User: The target is a DUF1801 domain-containing protein from a Nanoarchaeales archaeon.
Target sequence: MKHTKFENLDVKREYYKFPKKMQTKMLELREIIFEVANNNKNIGKISETLKWGEPTYQANQSKTGSPIKINYKQEMGTNFSMYVMSSTDLIETFKKNYPKTFYYTGTREVIINSNKKIPRKEIYHCIELALTYKFKETSKKKK
Starting nanobody, numbered sequentially: EVQLVESGGGLVQAGGSLRLSCVASGIDVRNSLLAWYRQPPGNERDWVATIDPFGTSYADSVKGRFTVSRDNAKNTLYLQMNSLEPEDTATYYCWDYKNKIWGQGTLVTVSS

The predicted pose of the binder on its target:
Amino acid sequence: MKHTKFENLDVKREYYKFPKKMQTKMLELREIIFEVANNNKNIGKISETLKWGEPTYQANQSKTGSPIKINYKQEMGTNFSMYVMSSTDLIETFKKNYPKTFYYTGTREVIINSNKKIPRKEIYHCIELALTYKFKETSKKKK
Amino acid sequence: EVQLVESGGGLVQAGGSLRLSCVASGIDVRNSLLAWYRQPPGNERDWVATIDPFGTSYADSVKGRFTVSRDNAKNTLYLQMNSLEPEDTATYYCWDYKNKIWGQGTLVTVSS
């Protein structure tokens, strides 16, 4: 599988700490994030960093869009997660569009099972919605 | 209201077996992401096993000895513990990931 080069080596090291089965699926999700950004001029270049040790993806220099985080924890078993900002209504939007495709918890988490094929069309749309999210006037200068 | 109630703990000799139960209310165990944790005396809670609609997963320390399962008709999660060792002595808890709810726990003591 072809991978977008890691410009942030700390993020690369974090991905390679995950169990191999998770690593493969989590890297696949990472590639879809870059694909969404490459295909949508309103998103621009993706910034890839660690936030609290977690791979985090944000539209570069944009004041719009939710960051996306990807993470795995041992208690999730065969599942890993994509996170969006809790201050958005994105999870409710995802549930409305794809009520049976993913497992959702709280206001920020989409749970993805590593034993299943990633539903590419559905996750692509969710990522695009997150990265193009328009905050209401209550979002101000500080993040 | 979501509640989880563990039972089945007790004193067992090393090499023995024990089955723990976690009766759920307010959720449907068939469609839930549920886990067993354990807290050895004087230590933090450690993850033991996870079950969801798609499969199960186990901590390395219990793999091959413990089996998590569910009975959808009784809305109950089980932990079958075989080949018990003194290191398995702990209070065992069930956990509902979605609602962030713990049960009250059931004590397992494994004597040598």

Advisor: Every structure here, and every gain, loss or tie in binding, is computed rather than measured.

User: In round one, is S32G/F54T neutral for binding?

Advisor: No, it's predicted to be beneficial, and becomes the template. In CDR2, F54 rests against target N113 and K116; threonine keeps those contacts and hydrogen-bonds to target T78, N113 and N115. A hydroxyl plausibly suits this polar patch better than a ring. S32G in CDR1 gives up only a faint touch on target Y103, though its contribution can't be separated.

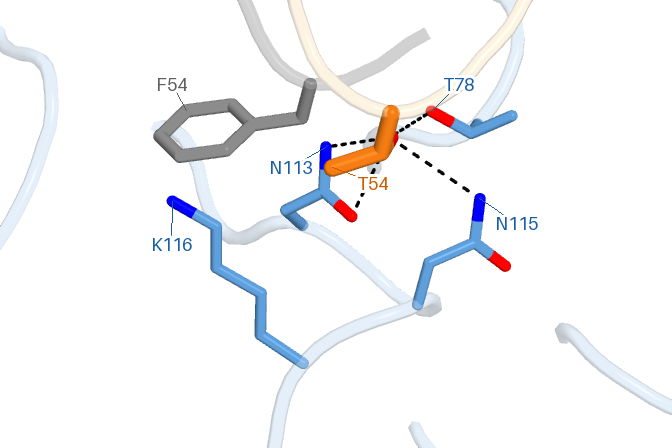
F54T beside target T78, N113, N115 and K116, with the old side chain gray, the new one orange and target residues blue. Throughout, dashed lines are the polar contacts of just the one model drawn; only those that persist from model to model count as bonds in the text.

User: Does K98P weaken or strengthen the association?

Advisor: It greatly strengthens the predicted association and is carried forward. This CDR3 position still leans on target Y103, while backbone hydrogen bonds from binder residues 97 and 98 to target T105 disappear. The contacts don't explain the gain; proline may stiffen the loop in a useful shape.

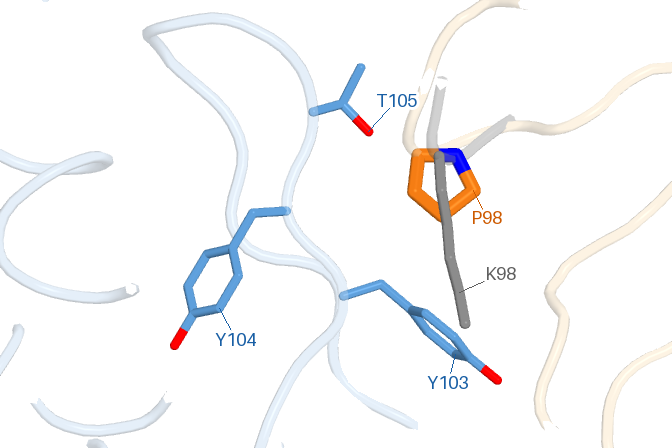
K98P with target Y103, Y104 and T105.

User: Is binding preserved in D52L/T54F/Y97R?

Advisor: No, predicted binding falls sharply. In CDR2, leucine trades D52's hydrogen bonds to target T78, N79 and N113 for contact with target M76, while F54 shifts toward target N79, Y103 and I111. R97 gains a salt bridge to target E109, which apparently can't offset the lost polar network.

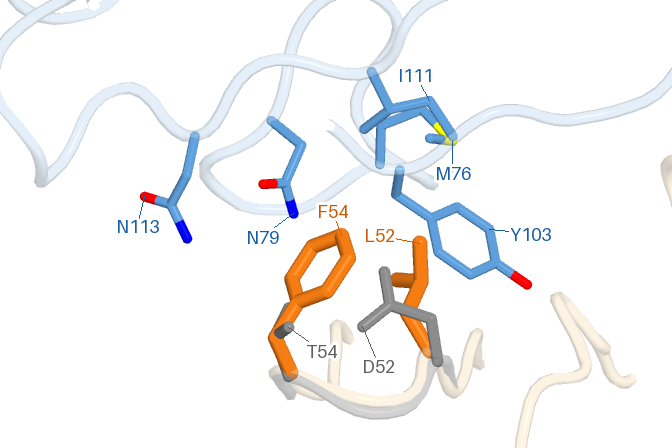
T54F and D52L near target M76, N79, Y103, I111 and N113, with the old binder overlaid on the new pose.

User: Would T50D/Y97M lose grip on the target?

Advisor: Yes, its modelled grip loosens greatly. T50 in CDR2 and Y97 in CDR3 both hydrogen-bond to the backbone of target E75 in the template. The variant docks differently, with both replacements against target Y103, suggesting the original pair helps orient the binder.

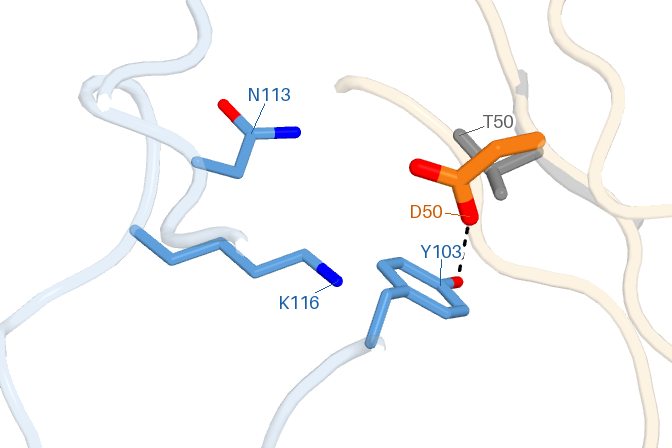
T50D near target Y103, N113 and K116, with the old binder overlaid on the new pose.

User: Does D52G/A59L/Y97K retain less affinity than the template?

Advisor: Yes, far less is predicted, and no reliable binding arrangement emerges. Glycine removes D52's hydrogen-bonding side chain, lysine replaces the ring beside target E75, and leucine enlarges a position grazing target Q74. No single edit can be blamed.

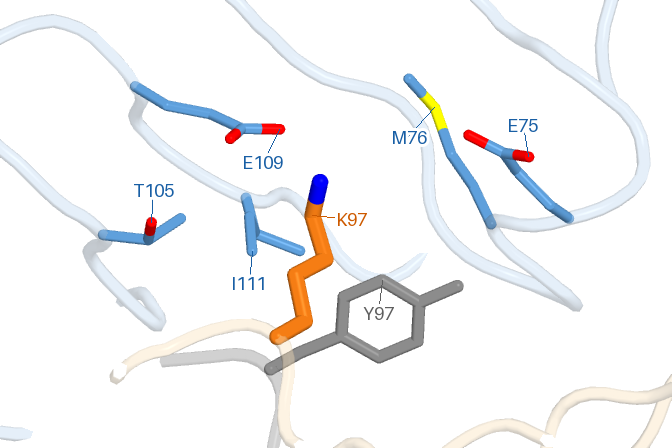
Y97K with target E75, M76, T105, E109 and I111.

User: Does N31V/T50S/P53F outperform the template?

Advisor: No, it's predicted to underperform badly, with its placement uncertain. In the template, N31's backbone bonds to target Y103, P53 brushes that ring, and T50 nestles against target G77. Losing threonine's methyl or adding bulk near the ring could each disturb the fit.

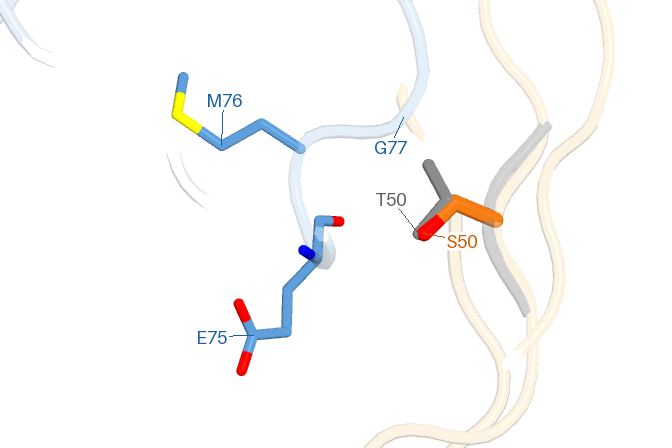
T50S near target E75, M76 and G77, with the variant overlaid on the earlier pose.

User: Is S57Q/P98W a neutral change?

Advisor: No, it's strongly detrimental in the prediction. Q57 in CDR2 keeps serine's contact with target G77. Tryptophan covers target Y103 and I111, but binder L33 loses both, and D52 loses its bond to target N113. The large ring may crowd out an existing fit.

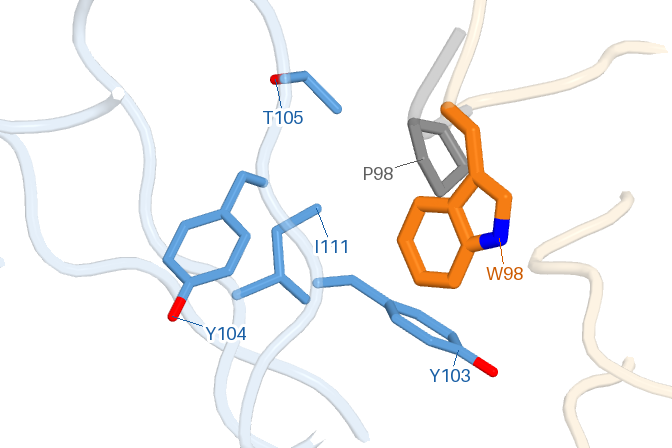
P98W with target Y103, Y104, T105 and I111.

User: Does T50R strengthen or weaken the association?

Advisor: It's predicted to weaken it severely, leaving no dependable pose. Threonine fits against target G77 while bonding to target E75's backbone, and a long, charged arginine probably can't occupy that close space.

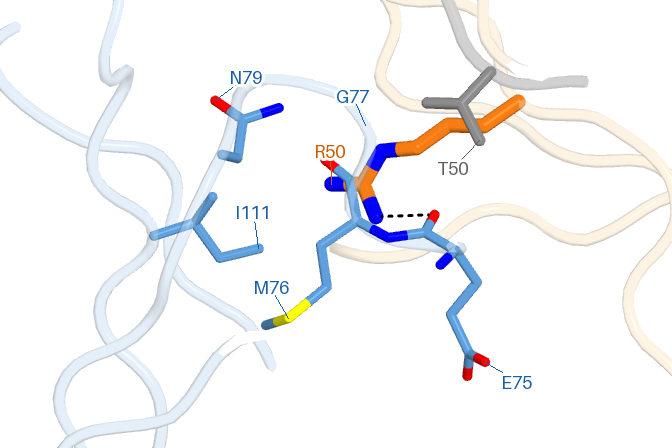
T50R with target E75, M76, G77, N79 and I111.

User: Does binding hold up with D52P?

Advisor: No, computed binding is greatly reduced. Proline can't make aspartate's hydrogen bonds and only skims target M76 and N79. Binder T54 also loses its bond to target T78, so D52 likely supports its neighbour too, although proline may itself distort the loop.

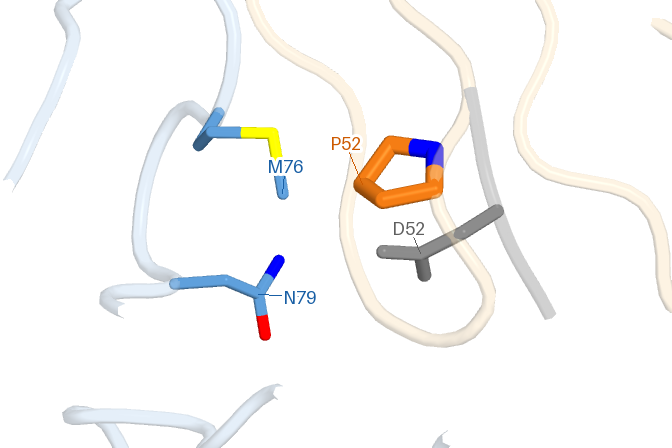
D52P near target M76 and N79, with the old binder overlaid on the new pose.

User: Would N31K/D52E/Y58S loosen the grip?

Advisor: Yes, the predicted grip is much looser. Glutamate still bonds to target T78 and N79 but misses target N113. K31 loses the backbone bond to target Y103, and position 58 stays marginal beside target Q74. Binder L33 and T50 also lose packing, despite a new salt bridge from binder K100 to target E109. Keeping the charge at 52 may not suffice, though the other edits cloud this.

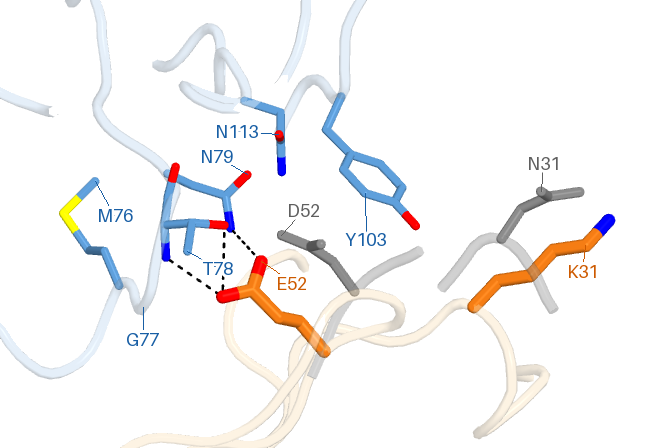
D52E and N31K with target M76, G77, T78, N79, Y103 and N113.

User: Does L33P/T54L/Y97S keep less affinity than the template?

Advisor: Yes, much less is expected, and no convincing complex forms. It replaces three contact residues together: L33 against target Y103 and I111, T54 in the polar patch, and Y97 beside target E75. Their separate costs are unclear.

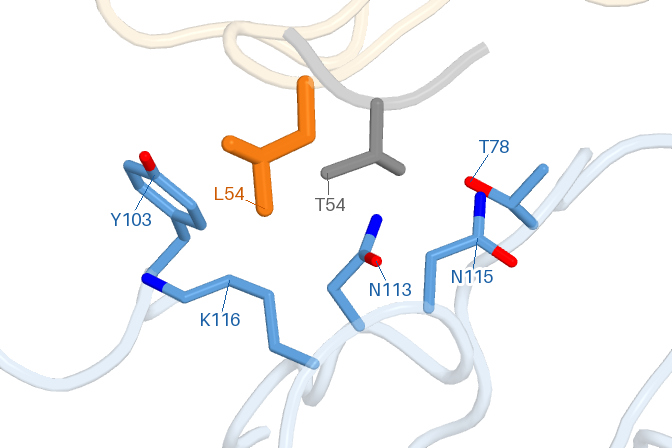
T54L with target T78, Y103, N113, N115 and K116.

User: Does T54Y/P98L bind better than the template?

Advisor: No, it's predicted to underperform. Tyrosine keeps the backbone bond to target N115 but loses threonine's side-chain bonds, perhaps because its hydroxyl sits too far out. L98 still touches target Y103 and regains a backbone bond to target T105, without rescuing the variant.

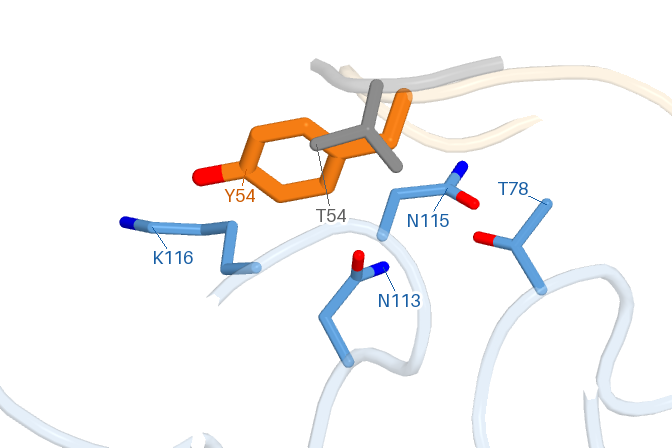
T54Y with target T78, N113, N115 and K116.

User: Is G32A/T56I/A59H neutral?

Advisor: No, it's predicted to be beneficial, and becomes the template. Position 32 still only grazes target Y103, 59 only grazes target Q74, and 56 makes no lasting contact. Contacts offer no explanation here; the edits may steady CDR1 or CDR2.

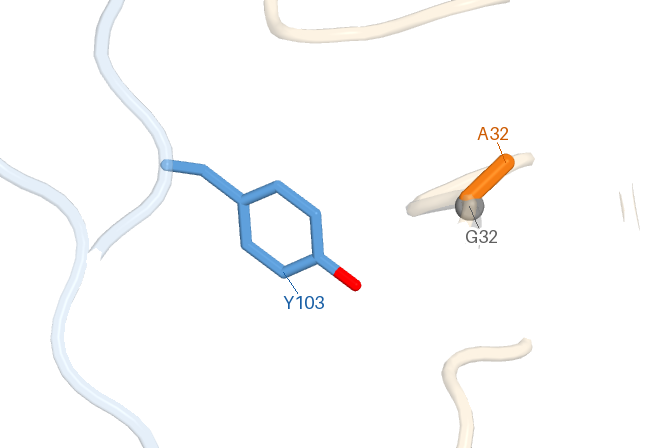
G32A beside target Y103.

User: Does L33I/P53G weaken or strengthen the association?

Advisor: It weakens the modelled association. Isoleucine keeps leucine's contacts with target Y103 and I111, while glycine loses proline's light touch on that tyrosine. A more flexible CDR2 or isoleucine's different branching could be responsible.

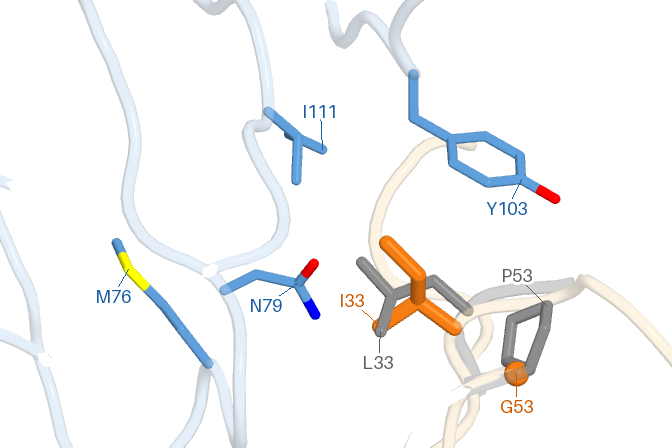
L33I and P53G with target M76, N79, Y103 and I111.

User: Is binding preserved with T54L alone?

Advisor: No, the predicted loss is large. Leucine retains packing against target N113 and K116 and the backbone bond to target N115, but the side-chain hydrogen bonds vanish, as does binder D52's bond to target T78. This single edit supports the inference that threonine's small, polar side chain matters.

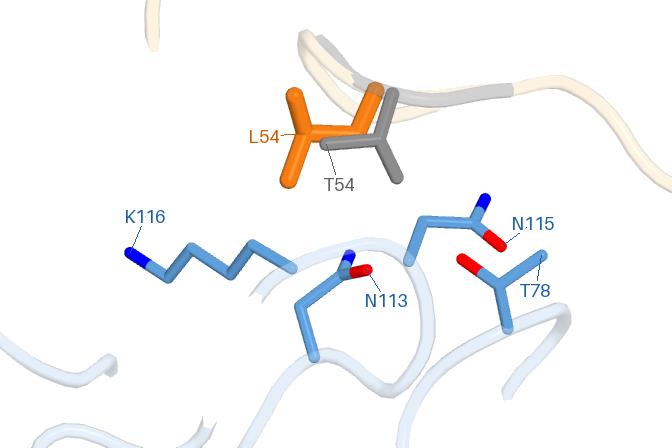
T54L with target T78, N113, N115 and K116.

User: Which design is best overall?

Advisor: The template from round thirteen, carrying S32A/F54T/T56I/A59H/K98P. It's predicted to bind far better than the start, with a confidently modelled interface.
Final sequence: EVQLVESGGGLVQAGGSLRLSCVASGIDVRNALLAWYRQPPGNERDWVATIDPTGISYHDSVKGRFTVSRDNAKNTLYLQMNSLEPEDTATYYCWDYPNKIWGQGTLVTVSS

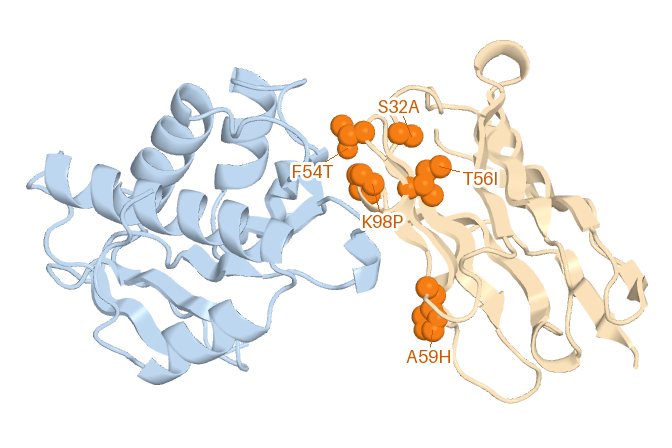
The final complex, with the target pale blue, the binder pale orange and side chains changed from the start as orange spheres.

User: What does this target want from a binder?

Advisor: The predictions favor short, polar side chains in CDR2: D52 and T54 bonding into target T78, N79, N113 and N115, and T50 against the backbone of target E75 and G77. Around them, they favor hydrophobic packing: L33 on target Y103 and I111, a rigid P98 on target Y103, and framework W47 on target Q74 and E75. Aromatic Y97 meets target M76, E109 and I111 in the final model, though it is never edited alone.

The predictions disfavor arginine at 50, proline at 52 and leucine at 54. Combined edits also argue, less directly, against rings at 54, a bulky residue at 98, and new salt bridges gained at the expense of existing hydrogen bonds and packing.